Substitutions in a minibinder against a Streptomyces anti-sigma factor antagonist

The target is an anti-sigma factor antagonist from Streptomyces: MVMSDEWRNRPRTRVVGRTVVVELHGEIDMLTAPGISDHLDSLTTAPETDMVIDLQHVEFIDCSGLSVLCRTRRRIQERDGRLTLVVTNPYIIRTLRFAGLMGAFDVVDSDPTTPT

Starting binder: MSFEERVKEAIEVIKENFPDAPDGPIYLQAKEREDGSLRVIIFQEDEAKGVIIAYSYRDGKTKAMVIN

In silico complex, binder last:
Amino acid sequence: MVMSDEWRNRPRTRVVGRTVVVELHGEIDMLTAPGISDHLDSLTTAPETDMVIDLQHVEFIDCSGLSVLCRTRRRIQERDGRLTLVVTNPYIIRTLRFAGLMGAFDVVDSDPTTPT
Amino acid sequence: MSFEERVKEAIEVIKENFPDAPDGPIYLQAKEREDGSLRVIIFQEDEAKGVIIAYSYRDGKTKAMVIN
């Protein structure tokens, strides 16, 4: 039996207070983006959604992945919510910067829902 | 085939599917996994429309998006 890495890379979702935290892993690309998008859509139906997308374990993001982030931002904005991205990987930061998206998101370098 | 040659080939596949894709993109990022599979993303600024266009490649498949 050959196991694919998709099960290890499934989003991990938790709720901290009123904030939904979604931890993504590995690569967000043409293969993985549709499932991630469906998952995020299911979590952004309520008014004033407060979401953290944790990208600290993401190693690559392509245009499909960027599209998912932009879609989720639009859904949350339409509902007067808040979206925060946690990014520490310089390659992901550079991808966001060259995509012109660093100003489009609230980007932080640590999970704001984690106690200090 | 070298990593650089593989990336050049990926860009040619992008250009085959998206003829407006740049010969020399403003930015390129590529990653090879342990199994040898290749991912590439390139960016182009469309100054006429004032938008960024991203082009992606994964193991022969391509996609493009306009970023607003």
């Amino acid at each position: 039996m050959v196991m694919s890495d998709e099960w290890r890379n499934r989003p991990r979702t938790r709720v901290v207070g009123r904030t939904v935290v979604v931890e993504l892993h590995g690569e967000i690309d043409m293969l993985t983006a549709p499932g991630i998008s469906d998952h995020l859509d299911s979590l952004t139906t309520a008014p004033e959604t407060d979401m953290v997308i944790d990208l600290q374990h993401v190693e690559f993001i392509d245009c499909s992945g960027l599209s998912v982030l932009c879609r989720t931002r639009r859904r949350i904005q339409e509902r007067d919510g808040r979206l925060t991205l946690v990014v520490t990987n310089p390659y992901i930061i550079r991808t966001l910067r060259f995509a012109g998206l660093m100003g489009a998101f609230d980007v932080v370098d640590s999970d704001p829902t984690t106690p200090t | 085939m070298s990593f650089e040659e593989r990336v050049k080939e990926a860009i040619e596949v992008i250009k085959e599917n998206f003829p407006d894709a740049p010969d020399g993109p403003i930015y390129l990022q590529a990653k090879e996994r342990e199994d040898g599979s290749l991912r590439v993303i390139i960016f182009q600024e469309d100054e006429a429309k004032g938008v960024i266009i991203a082009y992606s490649y994964r193991d022969g498949k391509t996609k493009a998006m306009v970023i607003n």

All structures and binding outcomes here are computed predictions, not measurements.

Problem 1. What does R33K/F43P do to the starting binder's affinity?

Solution. It sharply lowers predicted affinity, leaving no reliable pose. Binder R33 originally forms salt bridges with target D5 and E27, while binder F43, on strand 2, rests against target L66, T95, F98 and A99. Lysine keeps the charge, so strand-disrupting proline is the likelier culprit.

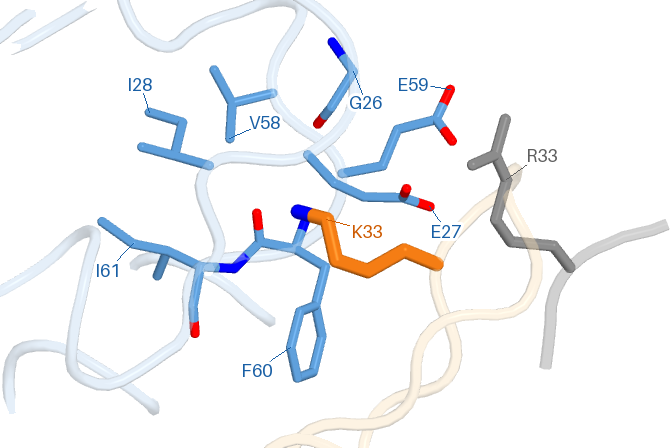
R33K overlaid on the earlier pose near target E27, E59 and F60, with the old side chain gray, the new orange and the target blue. Here and below, any dashes link polar atoms that lie close in one sampled model; some don't hold up in repeat predictions, and the text doesn't count them.

Problem 2. If A54L/K63T were made, would binding suffer?

Solution. Yes, predicted binding suffers badly, and placement becomes uncertain. In the incumbent, the best design so far, A54 on strand 3 grazes target C63, and K63 on strand 4 meets target M30 and C63. Leucine may crowd this spot while threonine falls short.

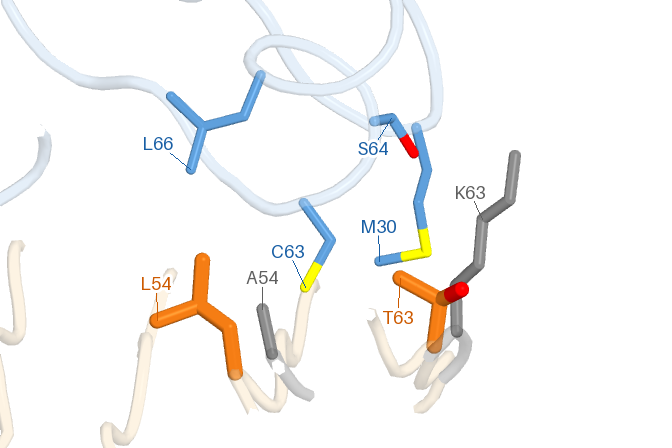
A54L/K63T near target M30 and C63.

Problem 3. How would binding shift if the binder took on R33M/I41V?

Solution. It is predicted to strengthen greatly, making this the incumbent. On strand 1, M33 gives up the salt bridges but still touches target E27. On strand 2, the smaller V41 retains target F60 and D62. Binder A30 gains a backbone hydrogen bond to target Y91, suggesting a better-seated sheet, though neither substitution is tested alone.

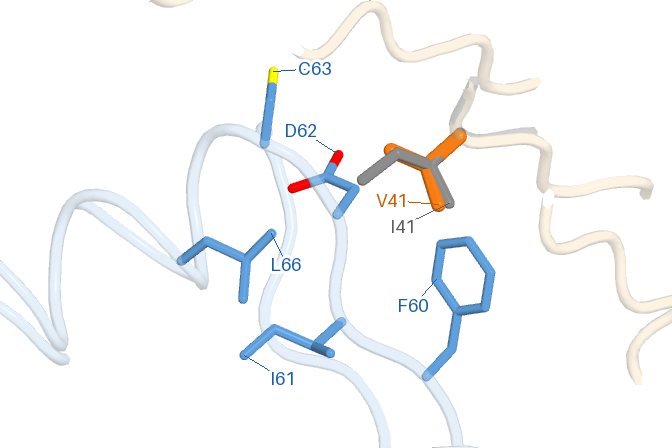
I41V near target F60 and D62.

Problem 4. With Q29N/A30Y, is binding tightened or loosened?

Solution. Loosened, by the prediction. On strand 1, the shorter N29 preserves hydrogen bonds to target Y91 and T95 but loses glutamine's packing against them and F98. Binder Y30 only brushes target F60 and lacks alanine's backbone bond. Either loss could matter.

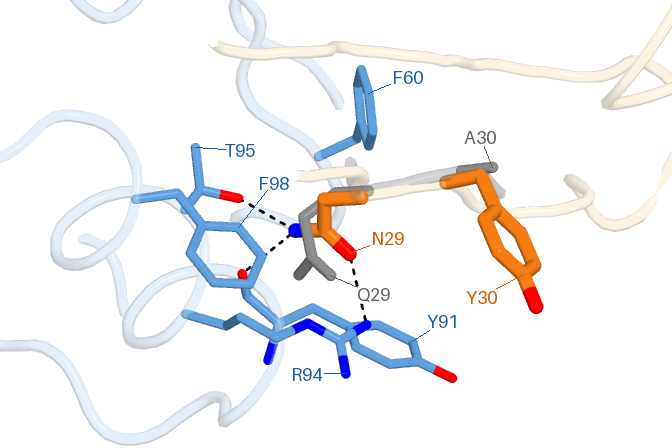
Q29N/A30Y near target F60, Y91 and T95.

Problem 5. Explain whether A30I/F43W gains or loses affinity compared with the incumbent.

Solution. It loses much of its predicted affinity and cannot be placed reliably. Tryptophan may be too bulky for phenylalanine's site between target L66 and F98, or isoleucine may disturb the backbone bond to target Y91.

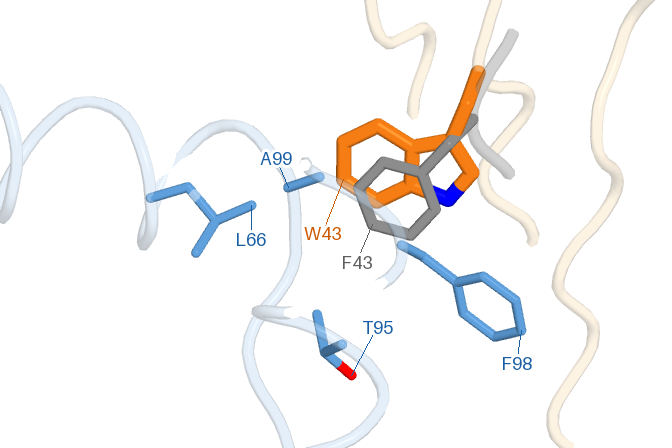
F43W near target L66, T95, F98 and A99.

Problem 6. What does Y27W/Q29F do to affinity?

Solution. It lowers computed affinity steeply. The binder's loop residue 27 still meets target F98. Binder F29 covers target Y91, R94, T95 and F98 without glutamine's hydrogen bonds, and binder A30 loses its backbone bond. The larger rings may displace the strand.

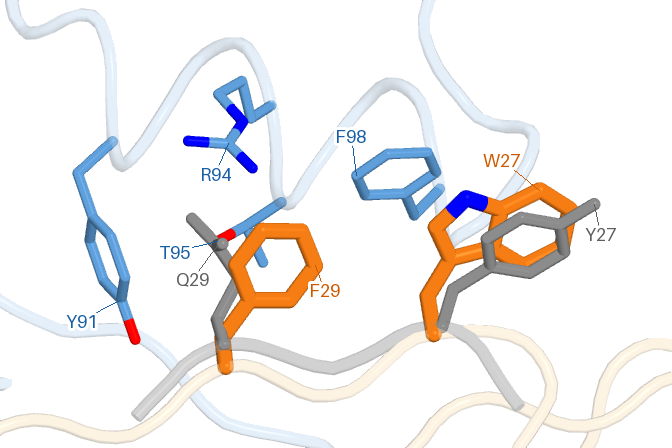
Y27W/Q29F near target Y91, R94, T95 and F98.

Problem 7. If L28Q/K31Y were made, would binding suffer?

Solution. Yes, severely in the model. On strand 1, Q28 loses leucine's faint contact with target F98. Binder Y31 still lies against target E59 and F60, but a hydrogen bond replaces the salt bridge to E59. That lost charge may contribute, as may the disappearance of binder A30's backbone bond.

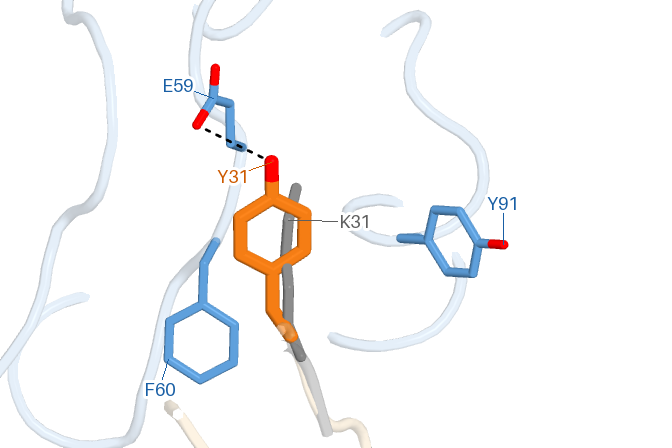
K31Y near target E59, F60 and Y91.

Problem 8. How would binding shift with F43L/R58Y?

Solution. It is expected to weaken. Binder L43 no longer reaches target L66, and Y58, on strand 3, keeps target M30 and L31 but forfeits arginine's salt bridges to E27 and D29. New hydrogen bonds from binder Y27 to target Y91 and T95 apparently fail to compensate.

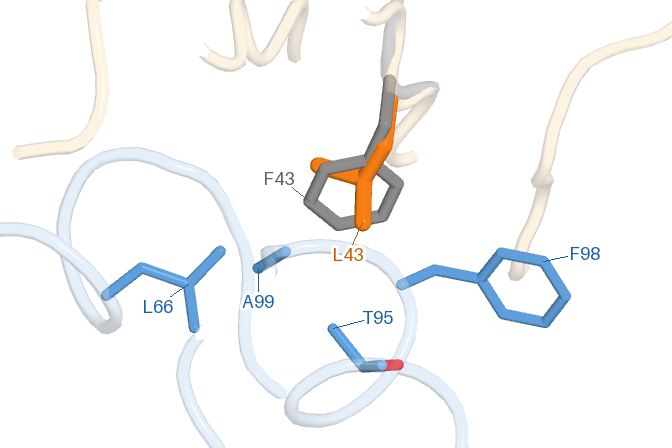
F43L near target L66, T95, F98 and A99.

Problem 9. With I52L/R58K, is binding tightened or loosened?

Solution. Greatly loosened in the prediction, with no dependable pose. On the incumbent's strand 3, I52 touches target A99 and R58 bridges target E27 and D29. Both substitutions conserve chemical class, so isoleucine's branching or arginine's broad charged group may matter.

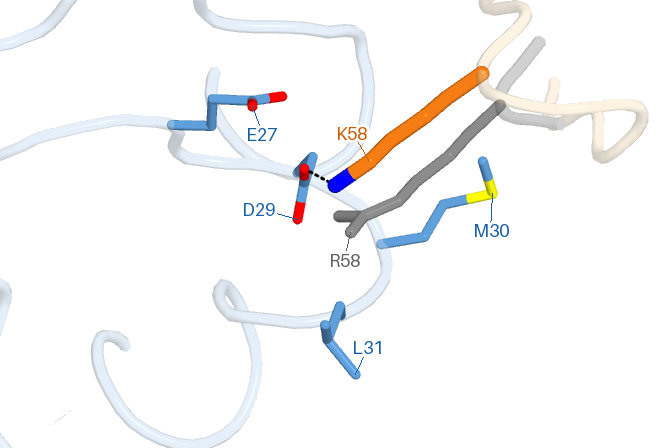
R58K near target E27, D29 and L31.

Problem 10. Explain whether K61L/M65E gains or loses affinity against the incumbent.

Solution. It gains predicted affinity, and both strand 4 substitutions carry forward. Binder L61 skims target M30, as lysine does, and also L31. Binder E65 keeps methionine's contacts with target C63 and S67 but drops S64. These contacts do not explain the gain.

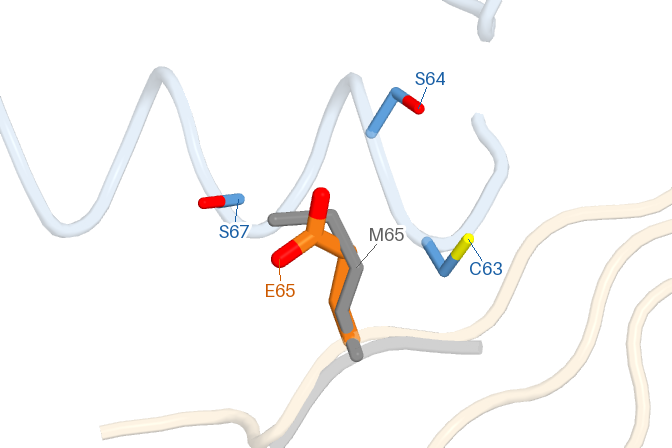
M65E near target C63, S64 and S67.

Problem 11. What does S56H/E65F do to affinity?

Solution. Predicted affinity falls sharply, and the pose is unresolved. The incumbent's S56, on strand 3, nestles against target D62 and C63 and hydrogen-bonds to the latter's backbone. Binder E65 also adjoins target C63, so two new rings may overcrowd the area.

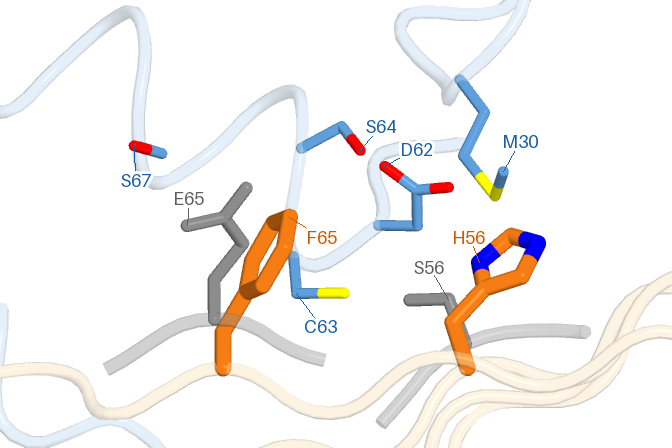
S56H/E65F near target D62, C63 and S67.

Problem 12. If I52H/S56Q were made, would binding suffer?

Solution. Yes, modelled binding suffers greatly, and no trustworthy pose emerges. Histidine brings polarity to the nonpolar contact with target A99, while glutamine may not fit serine's space beside target D62 and C63. This step cannot separate the two effects.

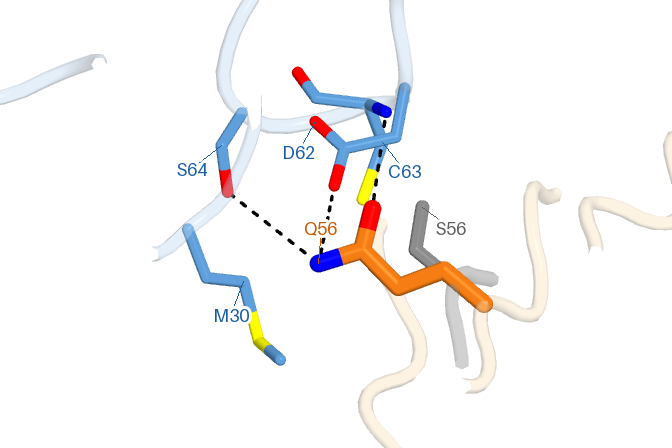
S56Q near target D62 and C63.

Problem 13. How would binding shift if the binder took on S56A/K63T?

Solution. It is predicted to weaken greatly. Binder A56 retains target D62 and binder T63 retains target M30, but both lose target C63. Alanine has no hydroxyl for the backbone hydrogen bond, suggesting that serine offers more than small size.

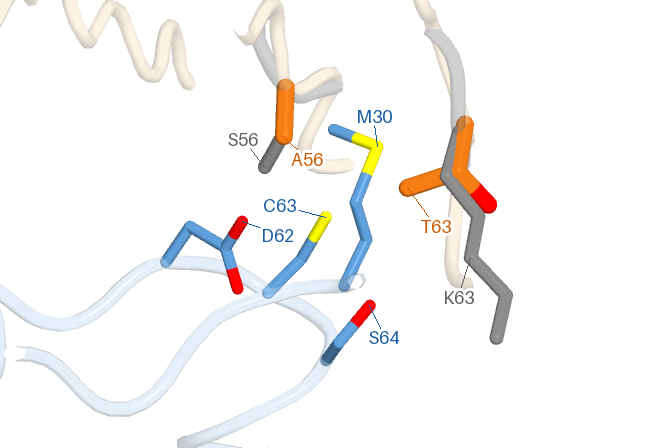
S56A/K63T near target M30, D62 and C63.

Problem 14. With R58H/K63G, is binding tightened or loosened?

Solution. Loosened, according to the model. Binder H58 still touches target L31 but offers only a hydrogen bond to D29 in place of arginine's salt bridges. Binder G63, lacking a side chain, scarcely reaches target M30 and C63. Both charge and reach plausibly count.

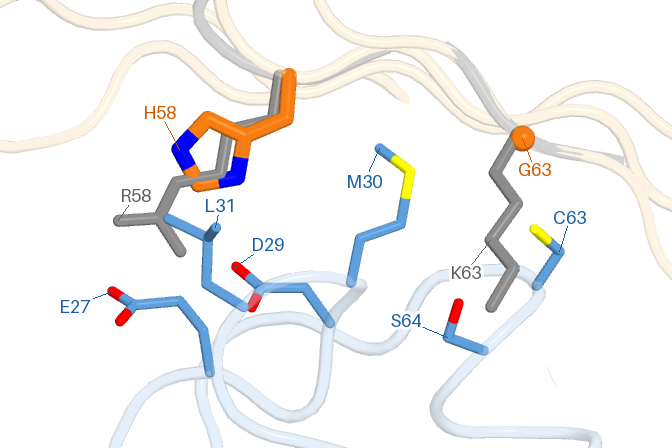
R58H/K63G near target D29, M30, L31 and C63.

Problem 15. Explain whether F43S/Y57L gains or loses affinity against the incumbent.

Solution. It loses predicted affinity heavily, and its placement is uncertain. The incumbent's Y57, on strand 3, has only marginal contact with target M30. The likelier cause is small, polar serine leaving the target's hydrophobic patch around L66 and F98 unfilled.

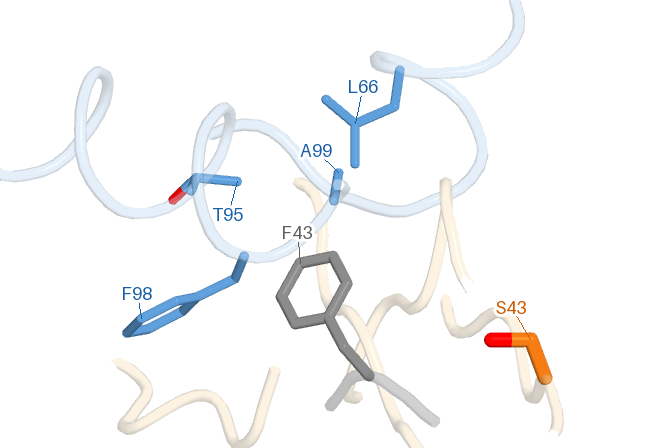
F43S overlaid on the earlier pose near target L66, T95, F98 and A99.

Problem 16. What does Y27F/Q29V do to affinity?

Solution. It raises predicted affinity, and this variant becomes the incumbent. Binder F27 keeps target F98 without needing a hydroxyl. Binder V29 sheds glutamine's hydrogen bonds and sits against target R94, T95 and F98, while binder R39 loses its salt bridge to target D29. Compact, strand-favoring valine may suit this helix face better than polar asparagine or bulky phenylalanine, though none is tested alone.

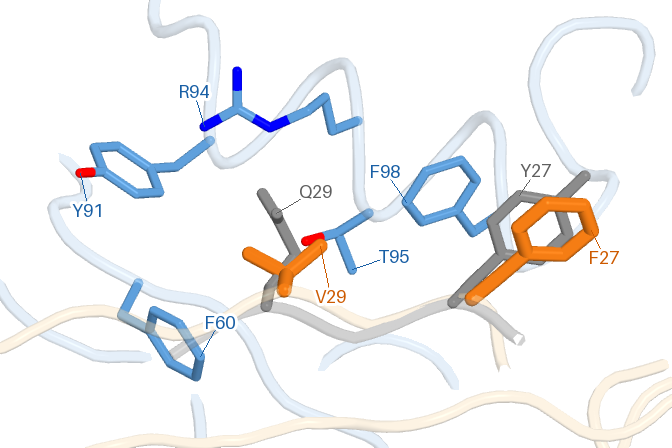
Y27F/Q29V near target R94, T95 and F98.

The best design overall combines R33M/I41V, K61L/M65E and Y27F/Q29V. Its interface is confidently modelled, and its predicted binding is far stronger than the starting binder's.

Final binder: MSFEERVKEAIEVIKENFPDAPDGPIFLVAKEMEDGSLRVVIFQEDEAKGVIIAYSYRDGLTKAEVIN

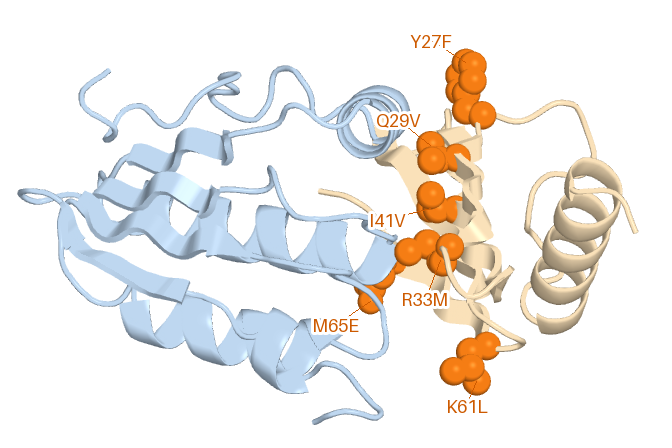
The final complex, with the target pale blue, the binder pale orange and side chains that differ from the start as orange spheres.

The predictions favor a binder sheet that presents well-fitted nonpolar side chains to the target's helical patch of L66, T95, F98 and A99: phenylalanine at 43, supported by F27, compact V29 and I52. Around target C63, they favor a small hydrogen-bonding serine at binder position 56 and a long lysine at 63. For the target's acidic loops, they favor binder R39 at target E27, binder R58 at target E27 and D29, and binder K31 near target E59. Positive charge is not needed everywhere, since neutral methionine serves at binder position 33.

Because the substitutions come in pairs, single-position lessons remain inferences. The predictions disfavor replacing binder F43, enlarging S56 or removing its hydroxyl, shortening K63, putting a large ring at 29, and exchanging R58, even for lysine.